Student: What surface does this binder cover?

Tutor: A patch of helices and loops on superoxide dismutase [Mn/Fe], mixing aromatic, aliphatic and charged side chains. All structures and binding effects here are computed, not measured.

Student: Here are the sequences.

Target: MVSFKRYELPPLPYNYNALEPYIIEEIMKLHHQKHHNTYVKGANAALEKIEKHLKGEIQIDVRAVMRDFSFNYAGHIMHTIFWPNMAPPGKGGGTPGGRVADLIEKQFGGFEKFKALFSAAAKTVEGVGWGVLAFDPLTEELRILQVEKHNVLMTAGLVPILVIDVWEHAYYLQYKNDRGSYVENWWNVVNWDDVEKRLEQALNNAKPLYLLPQ

Starting 94-residue minibinder: GRHPSANEVIIEMYRLRDAADDADEFANNPEARREMHRLADRLLDALDRKHPDDSDAAKRRRRREIRAAFDEFMANAPNPDSFDEFIAVVRQYL

Predicted complex (target, then binder):
Amino acid sequence: MVSFKRYELPPLPYNYNALEPYIIEEIMKLHHQKHHNTYVKGANAALEKIEKHLKGEIQIDVRAVMRDFSFNYAGHIMHTIFWPNMAPPGKGGGTPGGRVADLIEKQFGGFEKFKALFSAAAKTVEGVGWGVLAFDPLTEELRILQVEKHNVLMTAGLVPILVIDVWEHAYYLQYKNDRGSYVENWWNVVNWDDVEKRLEQALNNAKPLYLLPQ
Amino acid sequence: GRHPSANEVIIEMYRLRDAADDADEFANNPEARREMHRLADRLLDALDRKHPDDSDAAKRRRRREIRAAFDEFMANAPNPDSFDEFIAVVRQYL
């Protein structure tokens, strides 16, 4: 029997108003309940079409269905990271500790220089997309990326550990066209404990896909 | 004065789109679609007011680009992300 497992909308790890005043409740409700939920449904719908095609029940446009899956899966996974990457002010904000802080100091020359570079990357994403801090299993270093939409310019092998959604739906009802102020205020809700946990898991479990034998 | 800013029009457009329970409800509602077209016209007027020194050619280019992006949004209205892609084009002129 041809069958794929399905995705589910994860609950937020805090109440919808918990990130105020930096991200208002109205945004959090729409972003989670409508936008993220649509990605879950879209990814599952693509999988269902593939199942029916393999069973001979329908004939799909393979190119279209695979593009739908890729886009919606990426939307789902990026938001699944985004929510726990944030925490209510107080718990969220500040500066990183642990291995994350060590790598930031070594690679970027300190948190303030890193923050400036990452903020510039997030602010200058073309159109809609994400700013991303990722772990590179090939070097065990951190990389800053820009992702367009959810899956354009995503680099295979890199493991995201901190992401910021700069799609206009992430901020427009509160910040209007001022993406810059949204990015600057978002630092007050960054959950550095989650970033550290993701880095540790990547260090322990990531296998370099492109390492050649010595 | 009494004319809405581009941002005020955009917020009205967001709220009109979000008033529907799902993307299909908006896409299949002729009155909501007509109102969205009226808001797009008001947006173009607000952007013209924001750029009073633009040449006629610059004004026509802006209107053409935004109208094309708006038409793409309306054609893809069942996809909730299509509105954000339209607003990303508008943002270039804010």

The first mutant has p.Tyr14Phe and p.Asp18Glu. In binder helix 1, Tyr14 touches target Tyr172 and Leu173, while Asp18 touches Leu30 and makes a backbone hydrogen bond with Lys34. Will these edits let the binder engage more strongly?

Tutor: Yes, more strongly, as predicted, and this becomes the incumbent. Phe14 adds target Glu168 and His169, and Glu18 adds a hydrogen bond to His35. Losing the hydroxyl may let the ring settle better, and the longer acid reaches farther, but either edit could be responsible.

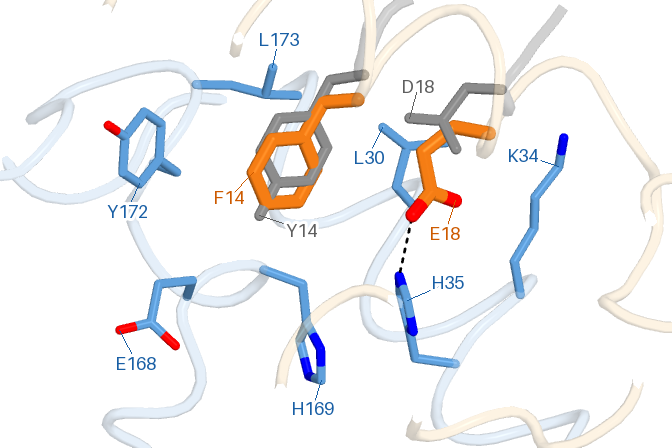
Edits p.Tyr14Phe and p.Asp18Glu near target His35, His169 and Tyr172, with old side chains gray, new ones orange and target residues blue. In every panel, a dashed line is a polar contact in that particular model; the text follows the consensus of the predictions, so the two can differ.

Student: Next, p.Asn7Tyr with p.Leu94Gln. Binder Asn7, in helix 1, hydrogen-bonds to target Tyr172 and Asn177 and touches Lys176; terminal Leu94 touches Asn177. Is predicted binding stronger or weaker?

Tutor: Much weaker. Tyr7 keeps the bond to Asn177 but loses Tyr172, which bonds to Gln94 instead. Perhaps the small amide links those target residues in a way a ring cannot, though Gln94 may share the blame.

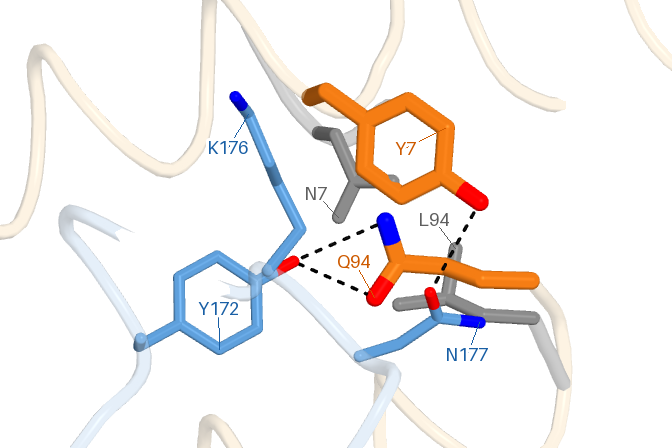
Edits p.Asn7Tyr and p.Leu94Gln beside target Tyr172, Lys176 and Asn177.

Student: Take p.Asn7Trp with p.Phe14Lys. Binder Asn7 has those hydrogen bonds, and Phe14 lies against target Glu168, His169, Tyr172 and Leu173. Is binding tightened or loosened?

Tutor: Greatly loosened, by the look of the prediction. The binder has no reliable placement, so new contacts are unknown. Bulk at 7 and a charge replacing the ring at 14 are both plausible causes.

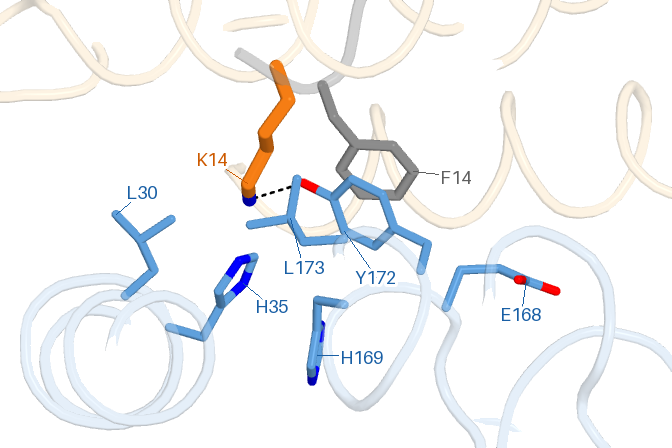
Edit p.Phe14Lys with target Glu168, His169, Tyr172 and Leu173.

Student: Now p.Glu18Ala with p.Glu85Gln. Binder Glu18 contacts target Leu30, Lys34 and His35; Glu85, in helix 5, forms a salt bridge with Lys149. Suppose I claim this beats the incumbent. Agree or disagree?

Tutor: Disagree; it is predicted to bind worse. Ala18 cannot reach His35, and neutral Gln85 only grazes Val128, Lys149 and Trp167. Either lost polar interaction could account for it.

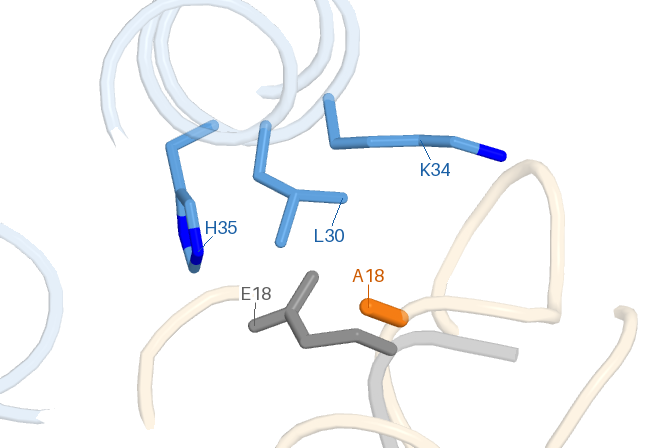
Edit p.Glu18Ala beside target Leu30, Lys34 and His35.

Student: What about p.Asn7His with p.Glu85Ala? Binder Asn7 bonds to target Tyr172 and Asn177, and Glu85 pairs with Lys149. Does binding go down?

Tutor: Yes, predicted binding goes down. His7 bonds to Tyr172 but merely touches Asn177. Ala85 has no lasting contact, and binder Ala88 leaves target Gly127. Histidine seems an incomplete substitute for the amide, although the missing salt bridge may also matter.

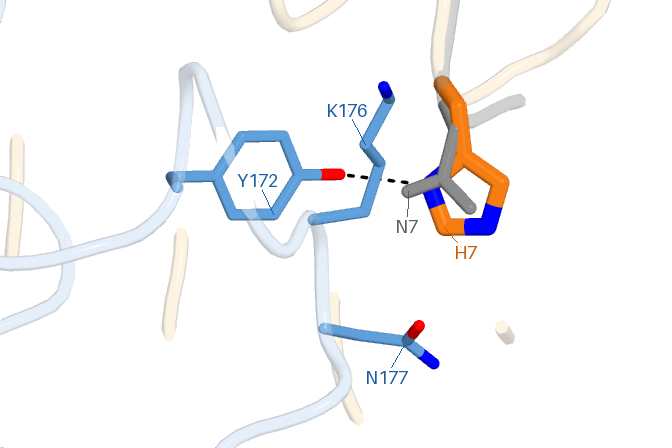
Edit p.Asn7His beside target Tyr172, Lys176 and Asn177.

Student: Then p.Phe14Asn, replacing the binder ring that rests on target Glu168, His169, Tyr172 and Leu173. Tell me plainly: does it help or harm?

Tutor: It harms predicted binding badly. Asn14 touches only Leu173. With no other edit involved, this suggests the site needs a broad, nonpolar face that a small amide cannot supply.

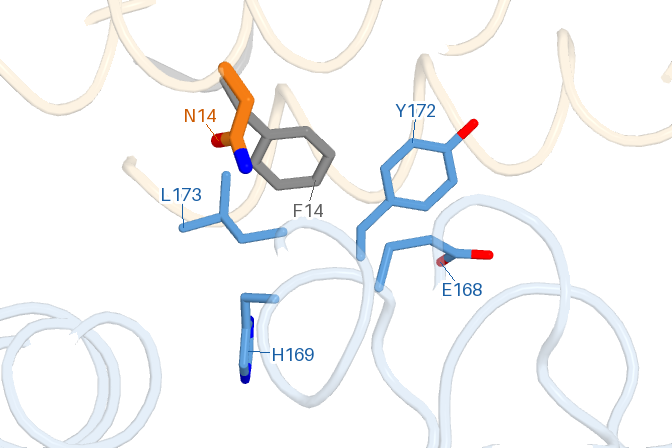
Edit p.Phe14Asn among target Glu168, His169, Tyr172 and Leu173.

Student: Consider p.Phe14Leu with p.Asp81Asn. Binder Phe14 covers that same patch; Asp81, in helix 5, touches target Phe71 and Trp167 and pairs with Lys149. Will the binder hold more strongly?

Tutor: No, less strongly in the prediction. Leu14 also reaches only Leu173, so hydrophobicity without the ring's shape may not suffice. Asn81 keeps its aromatic neighbors and hydrogen-bonds to Tyr39, but gives up the salt bridge, another possible cost.

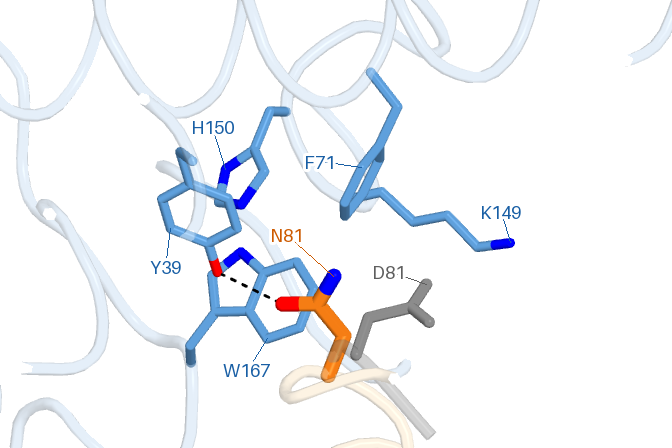
Edit p.Asp81Asn near target Tyr39, Phe71, Lys149 and Trp167.

Student: Next come p.Ile10Thr and p.Glu85Gln. Binder Ile10, in helix 1, leans on target Tyr172, and Glu85 pairs with Lys149. Which word fits, stronger or weaker?

Tutor: Weaker, by a large predicted margin, with no trustworthy binding position. The earlier Gln85 mutant suffered less, so I suspect smaller, polar threonine covers Tyr172 poorly, but the edits aren't separated.

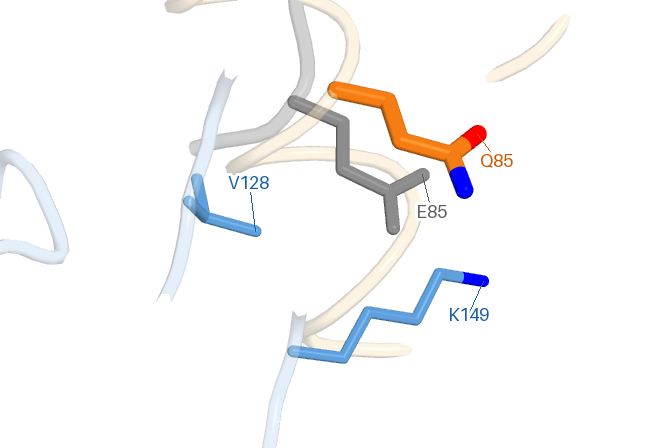
Edit p.Glu85Gln near target Val128 and Lys149, with the mutant laid onto the earlier design's pose.

Student: Now p.Ala20Tyr with p.Pro80Tyr. Binder Ala20, in a loop, makes a backbone hydrogen bond with target Lys34; Pro80, in helix 5, touches Thr38. Tightened or loosened?

Tutor: Tightened, by the look of the model, and both edits join the incumbent. Tyr80 lies against target Lys34 and His35. Tyr20 has no persistent target contact, but neighboring binder Asp21 gains a salt bridge with Lys34. The benefit could come from the new ring packing, a shifted loop, or both.

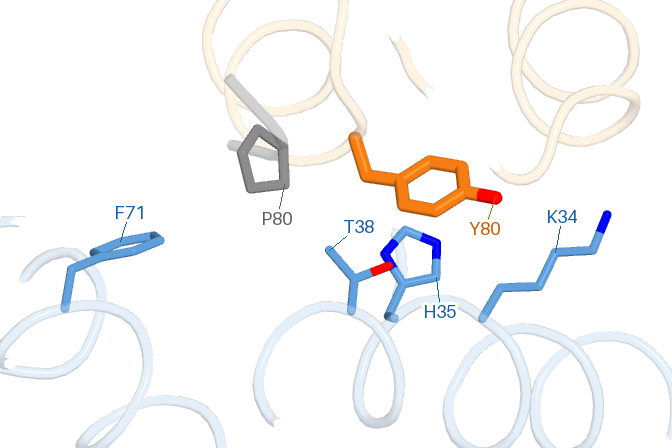
Edit p.Pro80Tyr near target Lys34, His35 and Thr38.

Student: Take p.Asn7Leu alone, replacing the binder amide bonded to target Tyr172 and Asn177. My claim is that it outdoes the incumbent. Do you agree?

Tutor: I disagree; predicted binding is far worse. Leu7 touches Lys176 and Asn177 but cannot form side-chain hydrogen bonds. Since leucine is close to asparagine in size, polar bonding probably matters here beyond simply filling space.

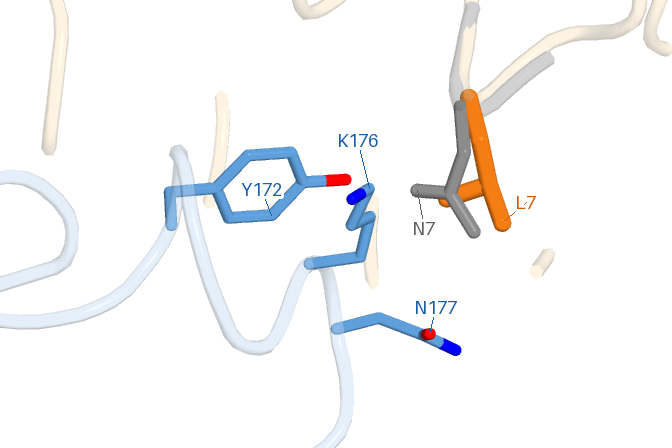
Edit p.Asn7Leu beside target Tyr172, Lys176 and Asn177.

Student: Then p.Ile10Leu with p.Asp84Ile. Binder Ile10 touches target Tyr172. Asp84, in helix 5, sits against Trp167 and hydrogen-bonds to the His169 side chain and the backbone of Glu168 and His169. Does binding drop?

Tutor: Yes, it drops steeply in the prediction, and the binder's placement becomes uncertain. Isoleucine cannot accept those hydrogen bonds, a likely cause, though leucine's different branching at 10 could contribute.

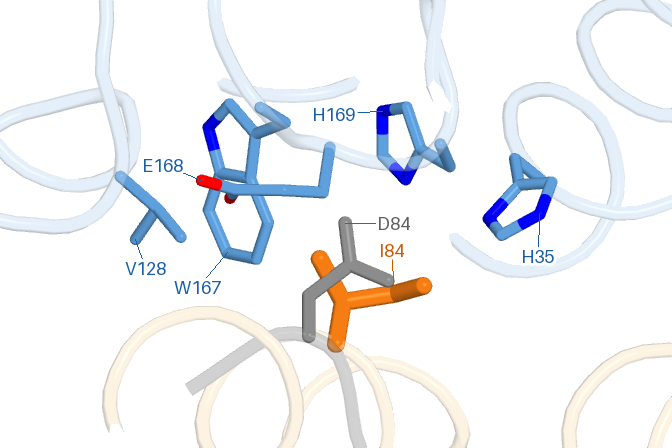
Edit p.Asp84Ile near target Trp167, Glu168 and His169.

Student: How about p.Ile11Phe with p.Glu18Met? Binder Ile11, in helix 1, rests on target Tyr172 and Leu173; Glu18 contacts Leu30 and Lys34 and bonds to His35. Help or harm?

Tutor: Serious harm is predicted, with no dependable arrangement of the complex. Phenylalanine may crowd position 11, and methionine is a poor hydrogen-bond partner for His35, but there are no contacts to check either idea against.

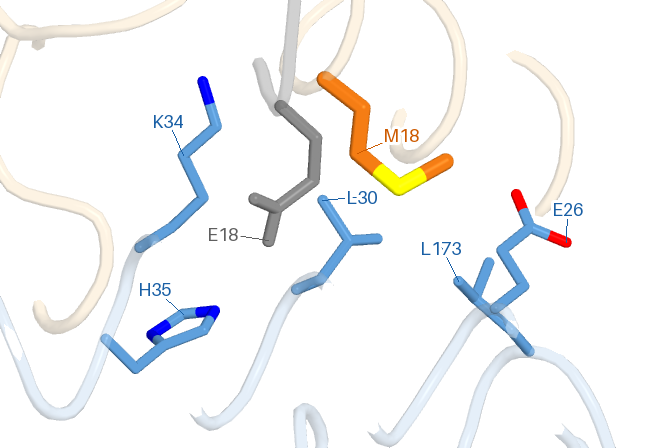
Edit p.Glu18Met near target Leu30, Lys34 and His35.

Student: Now p.Glu18Tyr alone, at that binder position contacting target Leu30, Lys34 and His35. Will it engage the target more strongly?

Tutor: Yes, more strongly, the model says, making this the incumbent. Tyr18 loses the backbone bond with Lys34 but lies against all those residues and still hydrogen-bonds to His35. Tyrosine probably suits this mixed surface by offering a broad ring along with a polar tip.

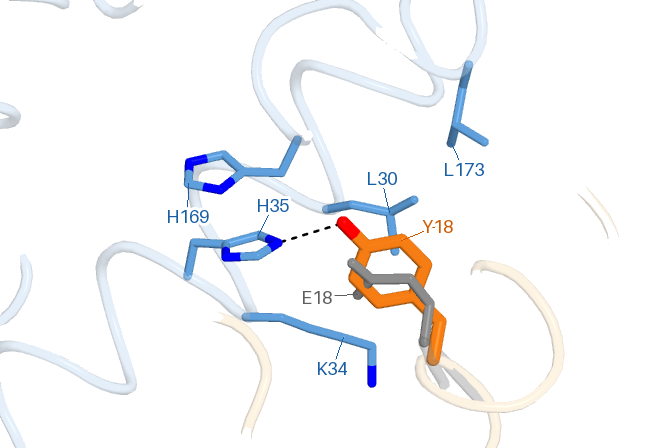
Edit p.Glu18Tyr beside target Leu30, Lys34 and His35.

Student: Next, p.Tyr18Trp with p.Asp84Leu. Binder Tyr18 has the contacts you just described, and Asp84 bonds to target Glu168 and His169. Stronger or weaker?

Tutor: Far weaker, as computed. Trp18 only touches His35, and Leu84 meets Val128 and Trp167 without hydrogen bonds. Binder Asp21 and Asp81 gain salt bridges to target Lys41 and Lys149, but binder Asn7, Phe14 and Tyr80 lose interactions. That suggests a shifted interface, which either edit might cause.

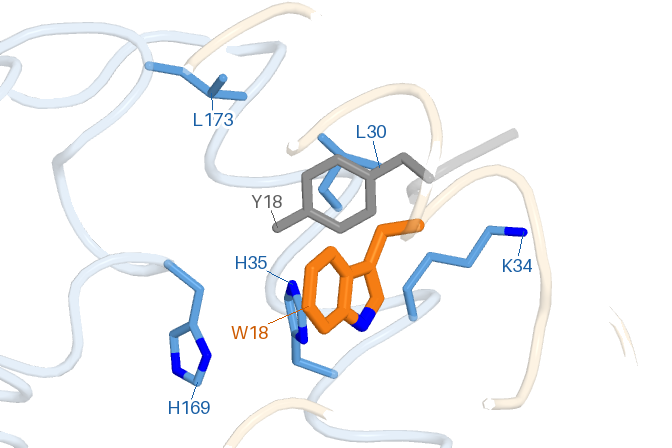
Edit p.Tyr18Trp near target Leu30, Lys34 and His35.

Student: Consider p.Asp81Arg with p.Asp84Met. In the incumbent, Asp81 bonds to target Tyr39 and touches Phe71 and Trp167, while Asp84 bonds to Glu168 and His169. Is the grip tightened or loosened?

Tutor: Sharply loosened, going by the prediction. Arg81 retains only Phe71 and brings positive charge near Lys149. Met84 keeps its neighbors but not the hydrogen bonds. Binder Ala88 and Arg91 also lose contact with target Glu168 and Asn177, respectively. Repulsion and lost bonding probably both count.

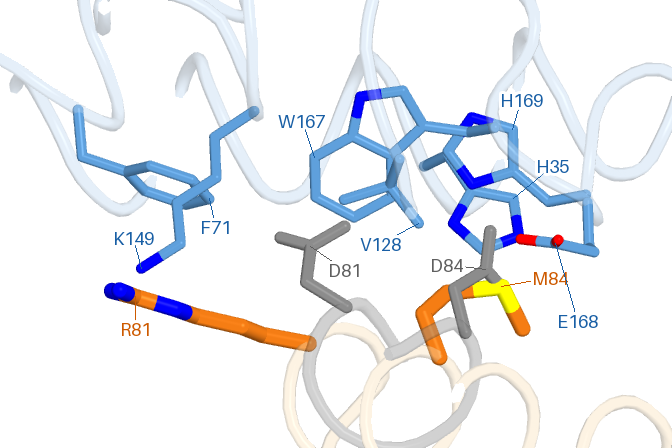
Edits p.Asp81Arg and p.Asp84Met near target Phe71, Lys149, Glu168 and His169.

Student: Take p.Ile11His with p.Tyr18His. Binder Ile11 touches target Tyr172 and Leu173; Tyr18 covers Leu30, Lys34 and His35. I claim this is better than the incumbent. Agreed?

Tutor: No; it is expected to bind far worse. His11 loses Tyr172, and binder Phe14 loses Glu168. His18 still bonds to His35 and has a backbone bond with Lys34, much as Glu18 did. That points toward poorer nonpolar packing at 11, without clearing His18.

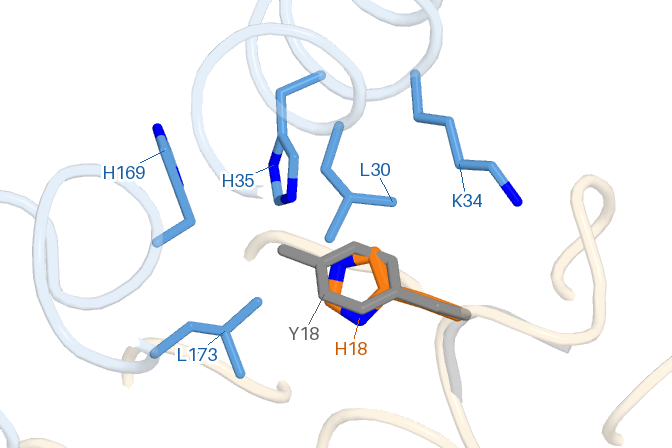
Edit p.Tyr18His beside target Leu30, Lys34 and His35.

Student: Which design comes out best overall?

Tutor: The incumbent carrying p.Tyr14Phe, p.Asp18Tyr, p.Ala20Tyr and p.Pro80Tyr relative to the start. It is predicted to bind far better than the starting design, with a confidently modelled interface.

Its sequence is: GRHPSANEVIIEMFRLRYAYDDADEFANNPEARREMHRLADRLLDALDRKHPDDSDAAKRRRRREIRAAFDEFMANAPNYDSFDEFIAVVRQYL

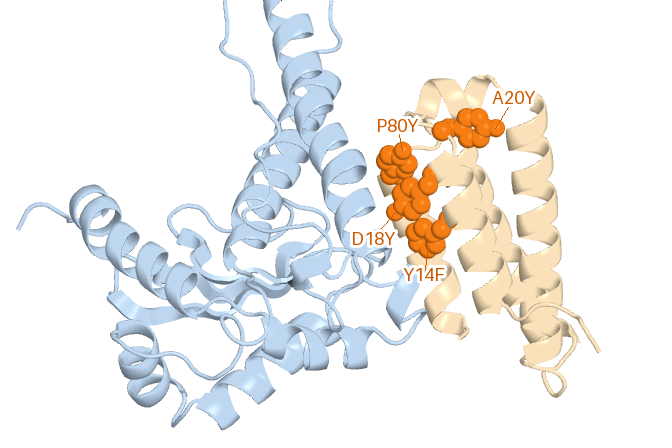
The whole final complex, with the target pale blue, the binder pale orange and side chains that differ from the start as orange spheres.

Student: So what does this target want from a binder?

Tutor: On binder helix 1, the predictions favor a small hydrogen-bonding amide at 7, linking target Tyr172 and Asn177, and phenylalanine at 14, spanning Glu168, His169, Tyr172 and Leu173. At 18 they favor tyrosine, which covers Leu30 and Lys34 while bonding to His35. Single edits support those three choices.

Evidence elsewhere comes from paired edits. It favors isoleucines at binder 10 and 11 against target Tyr172, and Tyr80 against Lys34 and His35, introduced alongside Tyr20. Helix 5 seems to need Asp84 bonding to target Glu168 and His169, and to prefer acids at 81 and 85, near Lys149, although neither keeps that salt bridge in the final model.

The predictions argue against bulky or nonpolar residues at 7, losing the ring at 14, polar replacements at 10 and 11, positive charge at 81, and hydrophobic residues at 84.